# Tuning an antibody Fv against a PACRG-like protein

The target is the PACRG-like protein of the frog Engystomops pustulosus: MSPSQGLKETRHPYTFVSQEGFKELLMVPSAADKALPILPKVAAALKGALVHADGGVFERGLNGLVQLSAVVGPALNTHLKNLLTSLSKRLMDRKYKDGVTSALQKLEQYGGKESLGIIKSKIPTYCSIYS

The starting antibody Fv is: VH: QVQLQQSGPGLVKPSGTLSLTCAVSGASVSGGNHWSWVRQSPGRGLEWIGGILSGRYTFYSPSLKSRVTMSVDQPKNQFSLHLTSVTAADTAVYYCARTYDLRMYWGQGTLVTVSS VL: DIQLTQSPSSLSVSVGDRVTITCRASQAIFFLLAWYQQKPGKAPKLLLYAADRLQSGVPSRFSGSGSGTDFTLTISSLQPEDFATYYCQHVAILSFFGGGTKVEIK

In silico complex, binder last:
Amino acid sequence: MSPSQGLKETRHPYTFVSQEGFKELLMVPSAADKALPILPKVAAALKGALVHADGGVFERGLNGLVQLSAVVGPALNTHLKNLLTSLSKRLMDRKYKDGVTSALQKLEQYGGKESLGIIKSKIPTYCSIYS
Amino acid sequence: QVQLQQSGPGLVKPSGTLSLTCAVSGASVSGGNHWSWVRQSPGRGLEWIGGILSGRYTFYSPSLKSRVTMSVDQPKNQFSLHLTSVTAADTAVYYCARTYDLRMYWGQGTLVTVSS
Amino acid sequence: DIQLTQSPSSLSVSVGDRVTITCRASQAIFFLLAWYQQKPGKAPKLLLYAADRLQSGVPSRFSGSGSGTDFTLTISSLQPEDFATYYCQHVAILSFFGGGTKVEIK
Repeated sequence: MSPSQGLKETRHPYTFVSQEGFKELLMVPSAADKALPILPKVAAALKGALVHADGGVFERGLNGLVQLSAVVGPALNTHLKNLLTSLSKRLMDRKYKDGVTSALQKLEQYGGKESLGIIKSKIPTYCSIYS
Repeated sequence: QVQLQQSGPGLVKPSGTLSLTCAVSGASVSGGNHWSWVRQSPGRGLEWIGGILSGRYTFYSPSLKSRVTMSVDQPKNQFSLHLTSVTAADTAVYYCARTYDLRMYWGQGTLVTVSS
Repeated sequence: DIQLTQSPSSLSVSVGDRVTITCRASQAIFFLLAWYQQKPGKAPKLLLYAADRLQSGVPSRFSGSGSGTDFTLTISSLQPEDFATYYCQHVAILSFFGGGTKVEIK
């Protein structure tokens, strides 16, 4: 992807959650050292995708959330409560229930015990992958 | 450039504790790195044992979780592996490793034999 | 747990052949996959990361593709130094390895 093609994609509010755009963001050499500084921005963009009415945008946001969790693990936990409210709404929809449940299980797997507490606080019916 | 230097005994008695240390130069063990241990036994593939993210968060392989601990010694810039109650099945080459920017870099490897 | 299944477990090939090795994940791992080459007595050497990104110093005959659950390592024209065992790895907070693919001389 050329820089000019990247600029065209930034006009669409969800270009950052495209697989290639998100991949580039996570592979910046100092990303791990800067996880805290960039996390609020990344979390806000993910929240925007997760609240979107379009199912395709929501699913890309969900995938981005799981990928972020796999990379930063427990560092995501401070933002997790806000992101989870969007997931709980989609659990009542059969179209998204399995995908959201799978994502929650991965968030628990990567975020550890603290993440489980946060997930259960927002989604009381959630069953731990270790229960 | 980051370098990993392993140390520790190559022979451990059954039911004892396997202890290995990885000295890091060129980066801080408390930095934004994932420090891990991987082992490879004869005739088997690679097995991830566990890791420490940024010297703070520890994750262990579910199959080894009950017997493994890992720790960081920040003043010495080292991280360590302890595996308790070892048996012959724990005989393997043990590697320490650094994961940074989604890439894993490996130490030289240490053969640890569990034998009487 | 995420399981990585490599296919084939071994290959018997000649210099100059195109080699294709696959890695399938039991759950979506997106682009969080790396490929390694290992020769006897040596630590694994990184070839590719983030599924399709070539590590510095690795020859361009190595390439990777895939996302989600299905991944491929390709060697476009096998060289004598490429006879080795190849591993895939899910690179995350929790890490898992494939069972390996041994590439041997025919």

The site is mostly helical. Its central stretch, Asn63 to Ala75, is flanked by residues near Met27 and Asp33 and by Gln109 and Tyr110. Antibody residues are marked VH or VL and numbered sequentially along each chain; unmarked residues are the target's. All structures and binding outcomes here are computed predictions, not measurements.

## Trial 1

Problem: What does VH L102M, in CDR-H3, do to predicted binding?

Solution: Very little, so the starting design remains the current lead. Leucine packs against Val71, while methionine lies against Leu26 and Met27, apparently an even hydrophobic trade.

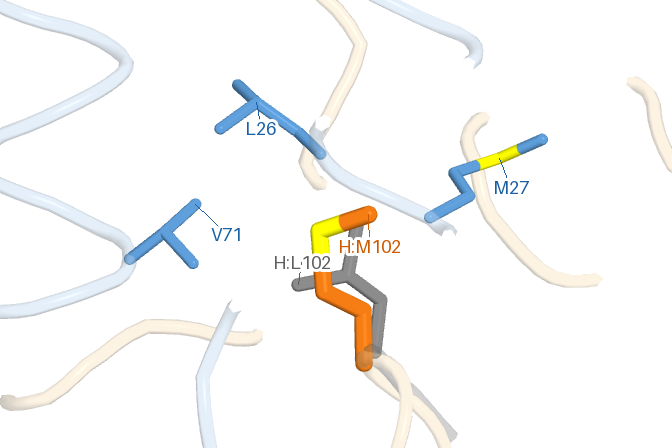
VH L102M near Leu26, Met27 and Val71, with the old side chain gray, the new one orange and target residues blue. Here and below, any dashes link polar atoms that lie close in one sampled model; only those that persist from model to model count as bonds in the text.

## Trial 2

Problem: Does VH D101S, in CDR-H3, reduce predicted affinity?

Solution: No, it raises it, and this becomes the current lead. Aspartate rests against Met27 and Pro29. Serine stays against Met27 and hydrogen-bonds to its backbone. A small neutral donor probably suits this greasy patch better than a charge.

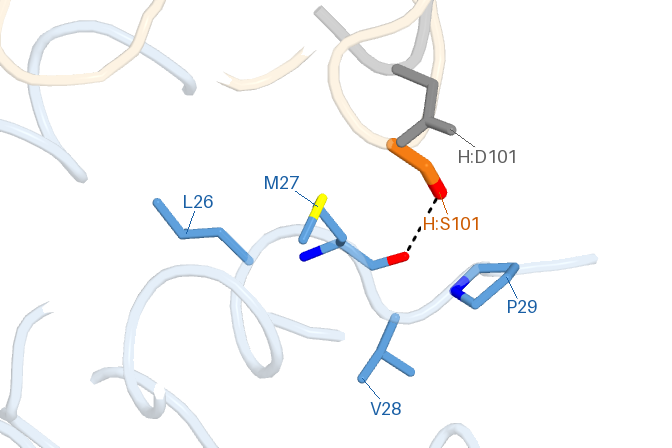
VH D101S beside Leu26, Met27, Val28 and Pro29.

## Trial 3

Problem: VH S54P in CDR-H2 with VH R103W in CDR-H3: keep or toss?

Solution: Predicted binding is about level, so the current lead stays. Proline gives up serine's faint touch on Leu36, while tryptophan packs on Met27, which arginine only grazes. The pose shifts, moving the VH Ser101 hydrogen bond to Leu26's backbone. Gains and losses seem to cancel.

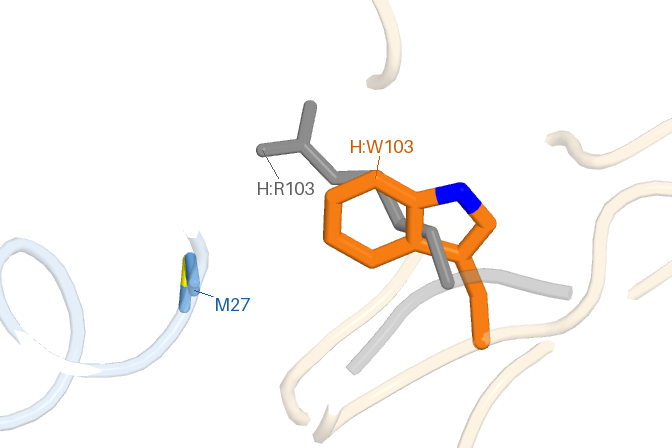
VH R103W by Met27, with the old binder overlaid on the new pose.

## Trial 4

Problem: Does VL R53Y, in CDR-L2, enhance predicted affinity over the current lead?

Solution: No, it diminishes it. Arginine forms salt bridges with Glu20 and Glu24, despite sitting near the positive Lys23. Tyrosine keeps the Met27 contact and packs on Lys23, but that apparently cannot replace the charge pairing.

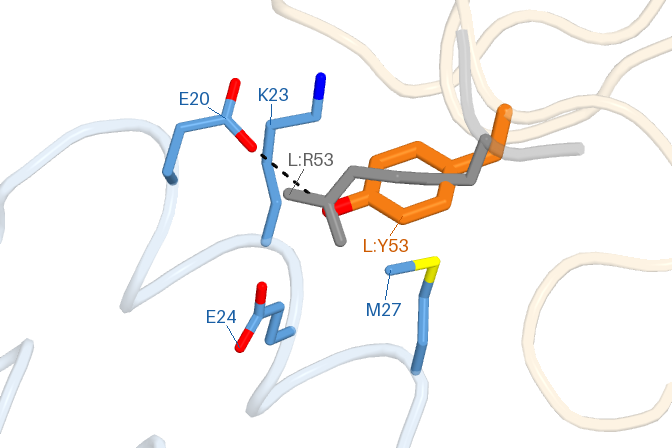
VL R53Y among Glu20, Lys23, Glu24 and Met27.

## Trial 5

Problem: Do VH S30E (CDR-H1), VL R53Q (CDR-L2) and VL A92W (CDR-L3) improve or worsen predicted binding?

Solution: They worsen it greatly, leaving no reliable pose. VH Ser30 has no steady contact to lose. Glutamine cannot form the VL Arg53 salt bridges, and tryptophan may be too bulky where VL Ala92 meets Ala70, but neither is tested alone.

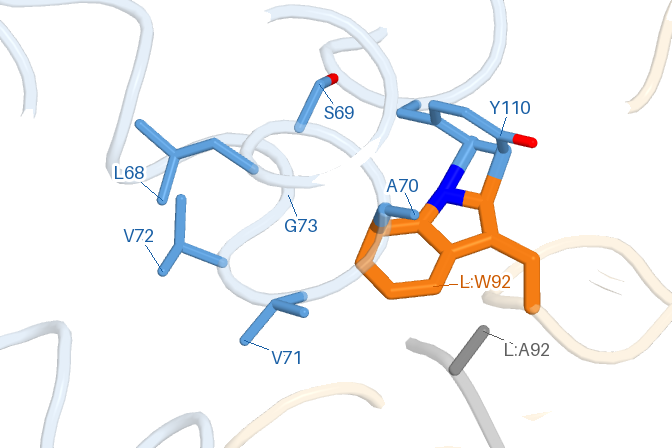
VL A92W near Ala70, Val71 and Tyr110.

## Trial 6

Problem: How does predicted binding shift with VH Y57F (CDR-H2), VH R103Y (CDR-H3) and VL L32T (CDR-L1)?

Solution: Sharply downward, and the complex cannot be modelled with confidence. In the current lead, VH Tyr57 covers Pro74 and Ala75, VH Arg103 grazes Met27, and VL Leu32 packs on Val71. Smaller, polar threonine might weaken that last contact, though the blame cannot be assigned.

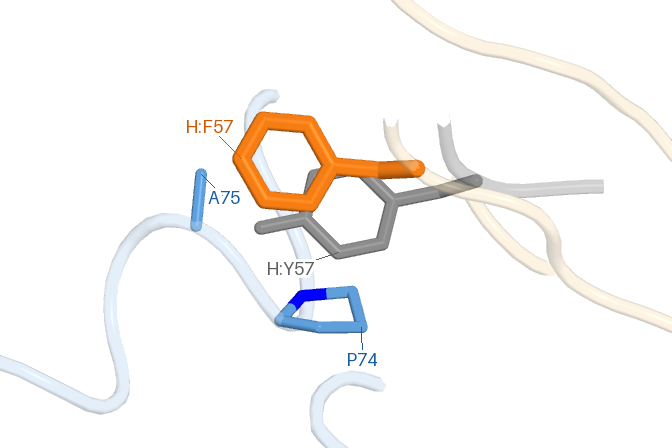
VH Y57F beside Pro74 and Ala75.

## Trial 7

Problem: What consequence does VH Y57K, in CDR-H2, have for predicted binding?

Solution: It becomes much weaker. Lysine still reaches Pro74 but loses Ala75, and VH Leu53 leaves Val72. A flexible, charged chain seems a poor substitute for a flat ring on this nonpolar surface.

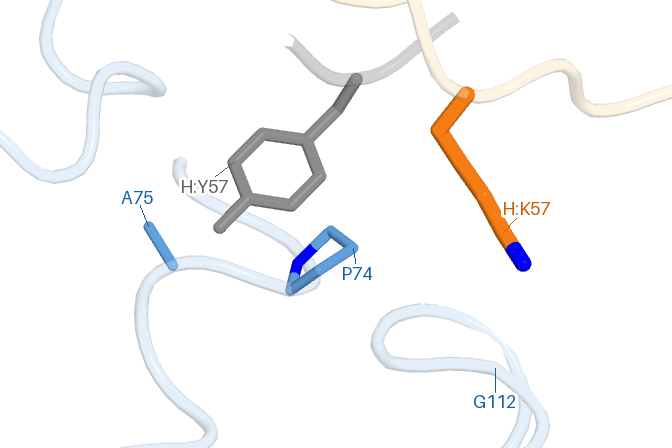
VH Y57K near Pro74, Ala75 and Gly112.

## Trial 8

Problem: Do VH S54N (CDR-H2) and VL I93R (CDR-L3) reduce predicted affinity?

Solution: Yes, severely, and no dependable pose emerges. VH Ser54 only brushes Leu36, whereas VL Ile93 packs on Gly73 and Tyr110 and shares a backbone hydrogen bond with Ala70. A long, charged arginine there is the likelier culprit, though unproven.

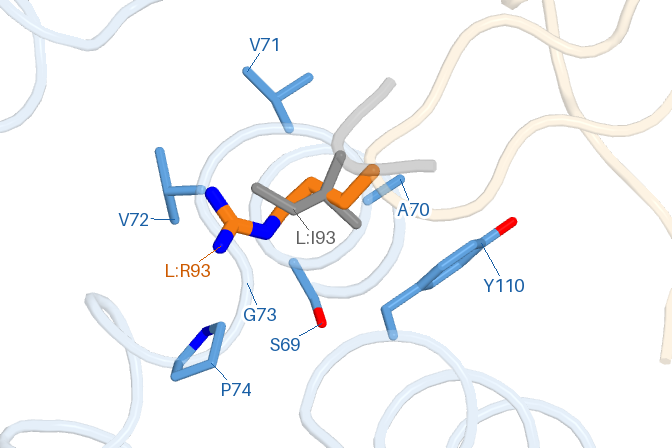
VL I93R near Ala70, Gly73 and Tyr110.

## Trial 9

Problem: VH G32V, in CDR-H1: keep or toss?

Solution: Either would do for predicted binding, and the current lead stays. Glycine skims Asp33 and Leu36, while valine packs on Ala32 and Asp33. VH Tyr100 gains Ser30, but VH Leu102 loses Met27, perhaps offsetting the added packing.

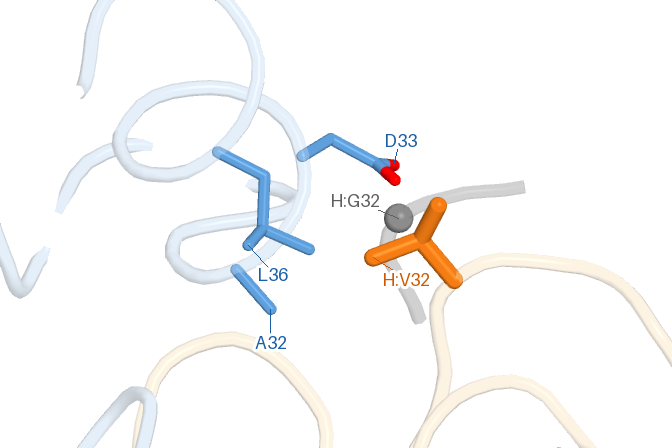
VH G32V beside Ala32, Asp33 and Leu36.

## Trial 10

Problem: Do VH F59P (CDR-H2), VH L102T (CDR-H3) and VL D52Y (CDR-L2) enhance predicted affinity?

Solution: No, it drops. Proline loses phenylalanine's contact with Pro74, and threonine keeps Met27 but not Val71. Tyrosine removes aspartate's repulsion with Glu20, but also its salt bridge to Lys23. Any of these losses could contribute.

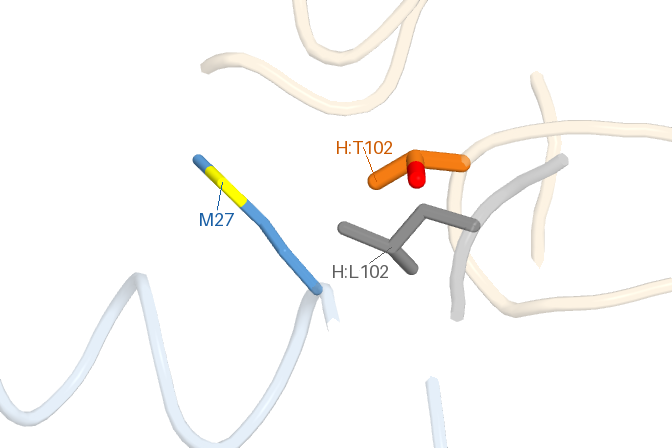
VH L102T by Met27, with the old binder overlaid on the new pose.

## Trial 11

Problem: Does VL F30R, in CDR-L1, improve or worsen predicted binding?

Solution: It worsens it greatly. Phenylalanine lies across Asn63, Val66 and Gln67; arginine keeps the polar pair but loses Val66. Farther off, VH Tyr57 leaves Pro74 and VH Lys65 nears the like-charged Lys113. The ring probably helps seat the whole Fv.

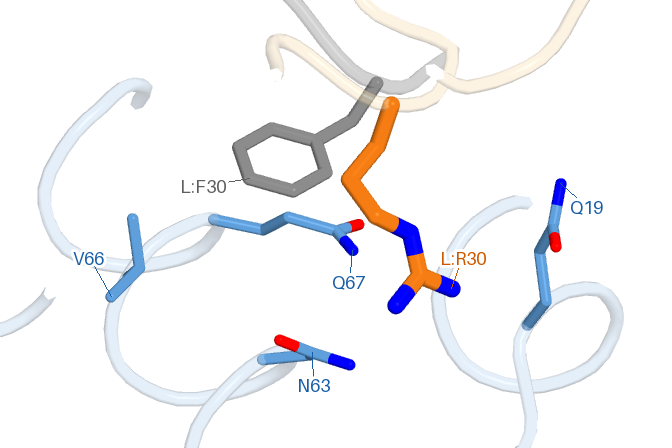
VL F30R near Asn63, Val66 and Gln67.

## Trial 12

Problem: How does predicted binding shift with VH Y57F (CDR-H2) and VL I93V (CDR-L3)?

Solution: Upward, and the pair joins the current lead. Phenylalanine still covers Pro74 and Ala75, and valine retains the Ala70 backbone bond and the packing on Gly73 and Tyr110. VH Tyr100 gains Ser30. Such similar contacts do not clearly explain the gain, and neither change can claim it alone.

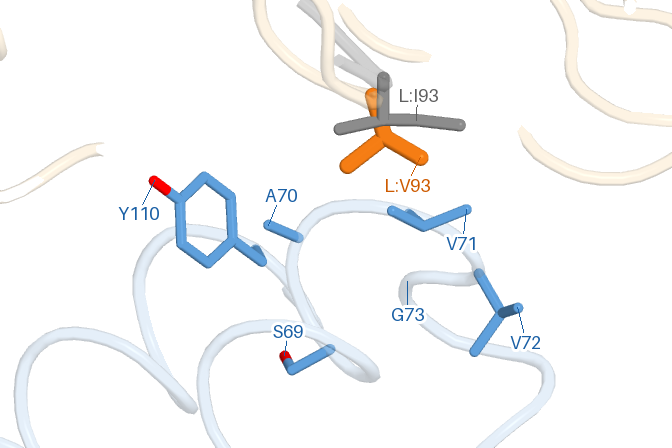
VL I93V near Ala70, Gly73 and Tyr110.

## Trial 13

Problem: What does VH F57W, in CDR-H2, do to predicted binding?

Solution: It stays about the same, so phenylalanine remains. Both rings cover Pro74 and Ala75, suggesting that an aromatic face matters more than extra size.

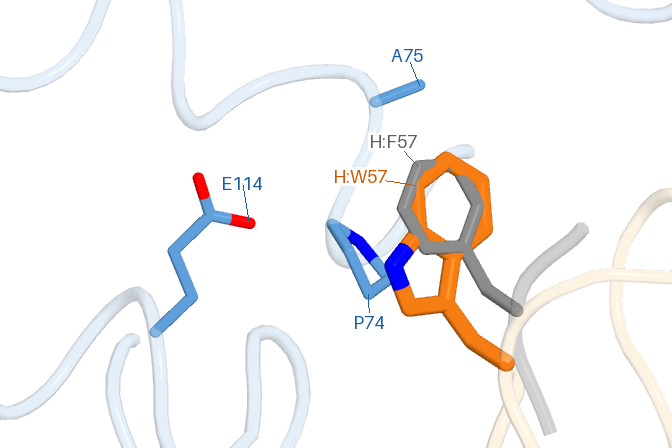
VH F57W near Pro74, Ala75 and Glu114.

## Trial 14

Problem: Do VL A92T and VL L94R, both in CDR-L3, reduce predicted affinity?

Solution: Yes. Threonine keeps Ala70 and adds Tyr110, but arginine only brushes Gln109, where leucine packs. VH Tyr100 also loses a hydrogen bond to Ser30's backbone. Poorer packing at the loop's end may outweigh the new contact.

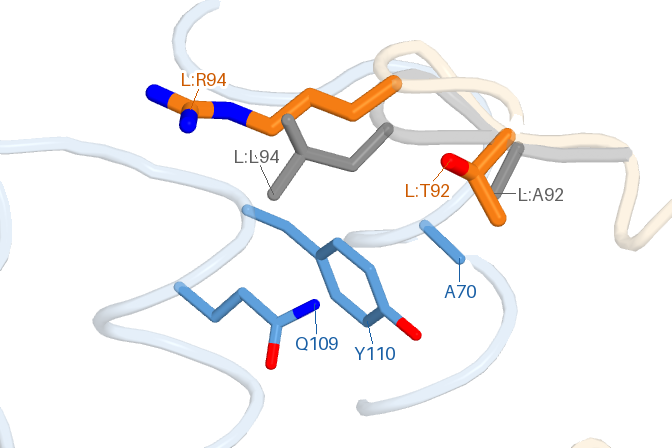
VL A92T and VL L94R beside Ala70, Gln109 and Tyr110.

## Trial 15

Problem: VH F57S (CDR-H2) with VL L32I (CDR-L1): keep or toss?

Solution: Toss, as predicted binding worsens. Serine loses Ala75 and hardly reaches Pro74. Isoleucine packs on Gln67, where leucine lightly touches Gln67, Ala70 and Val71. Contacts with Val72 and Gly73 also go. The missing ring is a plausible cause, consistent with trial 7.

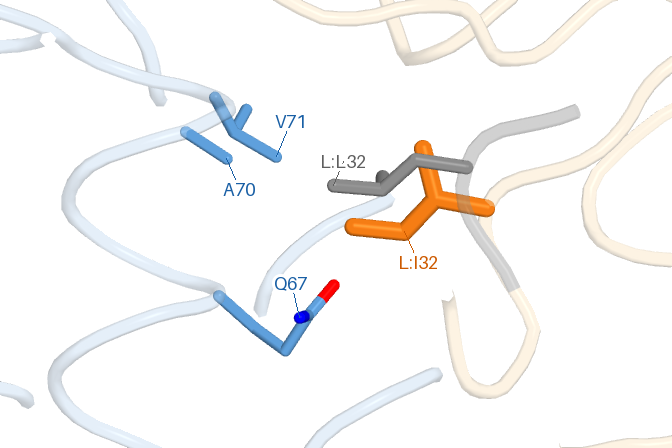
VL L32I near Gln67, Ala70 and Val71.

## Trial 16

Problem: Do VH N33P (CDR-H1), VH F59N (CDR-H2) and VL F31Q (CDR-L1) enhance predicted affinity?

Solution: Yes, and this becomes the current lead. Proline packs on Ala32 and Asp33, where asparagine only grazes Ala32. VH Asn59 keeps Pro74 and adds a hydrogen bond to Tyr110's backbone. Glutamine abandons phenylalanine's contacts with Lys23, Leu26 and Gln67, merely brushing Arg11.

The pose shifts: VH Tyr100 moves from Ser30 to Asp33, VH Ser101 makes a backbone hydrogen bond to Asp33, and VL Tyr49 leaves Met27. The gain may reflect this reseating, with no single change isolated.

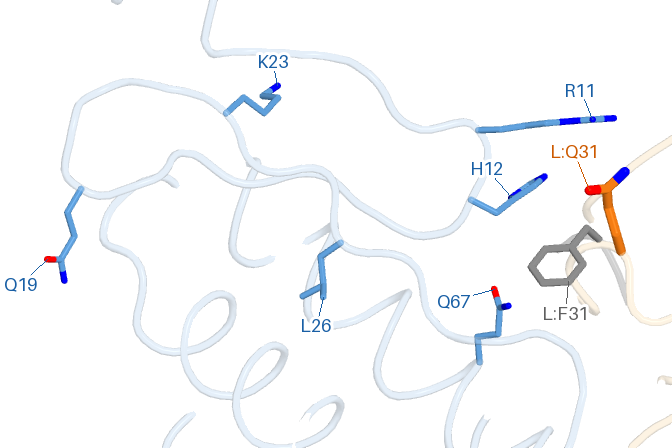
VL F31Q near Arg11, Lys23, Leu26 and Gln67.

## Trial 17

Problem: Do VH F57Y (CDR-H2), VH Y100R (CDR-H3) and VL L32I (CDR-L1) improve or worsen predicted binding?

Solution: They worsen it greatly. VH Tyr57 keeps Pro74 but loses Ala75. Arginine scarcely meets Asp33, despite their opposite charges, so it replaces tyrosine's packing with little. Isoleucine trades Val71 for Val66, and the pose shifts, taking VL Phe30 off Gln67. The causes cannot be separated.

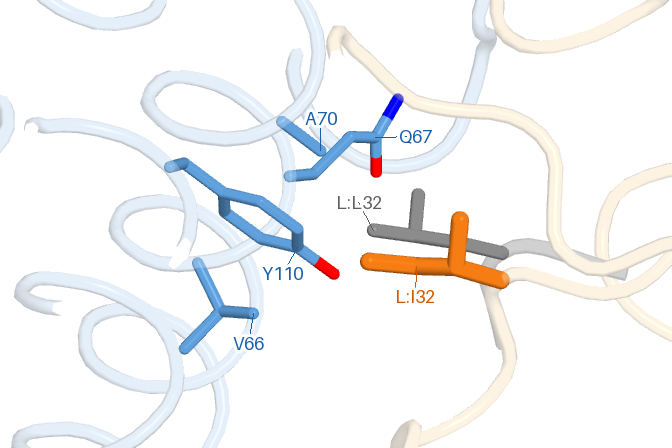
VL L32I near Val66, Gln67, Ala70 and Tyr110, with the old binder overlaid on the new pose.

## What this target wants

The best design comes from trial 16 and carries VH N33P, Y57F, F59N and D101S with VL F31Q and I93V. It is predicted to bind far better than the start, with a confidently modelled interface.

Its sequence is: VH: QVQLQQSGPGLVKPSGTLSLTCAVSGASVSGGPHWSWVRQSPGRGLEWIGGILSGRFTNYSPSLKSRVTMSVDQPKNQFSLHLTSVTAADTAVYYCARTYSLRMYWGQGTLVTVSS VL: DIQLTQSPSSLSVSVGDRVTITCRASQAIFQLLAWYQQKPGKAPKLLLYAADRLQSGVPSRFSGSGSGTDFTLTISSLQPEDFATYYCQHVAVLSFFGGGTKVEIK

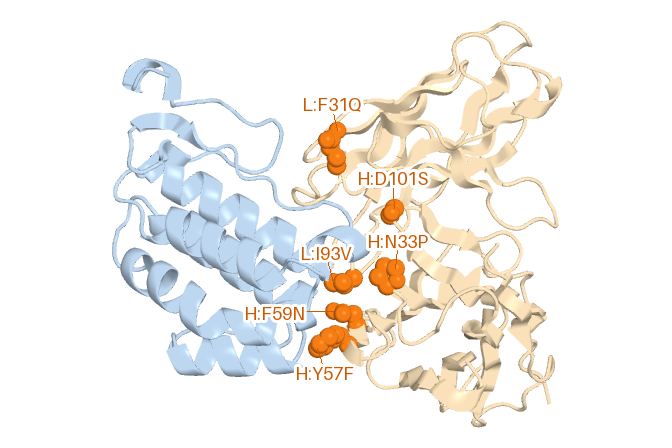
The final complex, with the target pale blue, the binder pale orange and side chains that differ from the start as orange spheres.

The predictions favor nonpolar cover along the central stretch: an aromatic ring at VH 57 over Pro74 and Ala75, phenylalanine at VL 30 against Val66, and leucines at VH 53 and VL 32 against Val72 and Val71. In CDR-L3, they favor compact hydrophobic residues, with VL Ala92 and VL Val93 at Ala70 and VL Leu94 against Gln109 and Tyr110.

Around that core, they favor small, neutral hydrogen-bonding side chains. VH Ser101 bonds to Asp33, which VH Pro33 and VH Tyr100 pack against, and VH Asn59 bonds to Tyr110's backbone. VL Arg53 is preferred over tyrosine in the earlier pose, although its salt bridges are not among the final contacts.

Above all, the predictions disfavor replacing packing residues with long positive side chains. That is costly on its own at VH 57 and VL 30, and it features in losing combinations at VL 93, VL 94 and VH 100.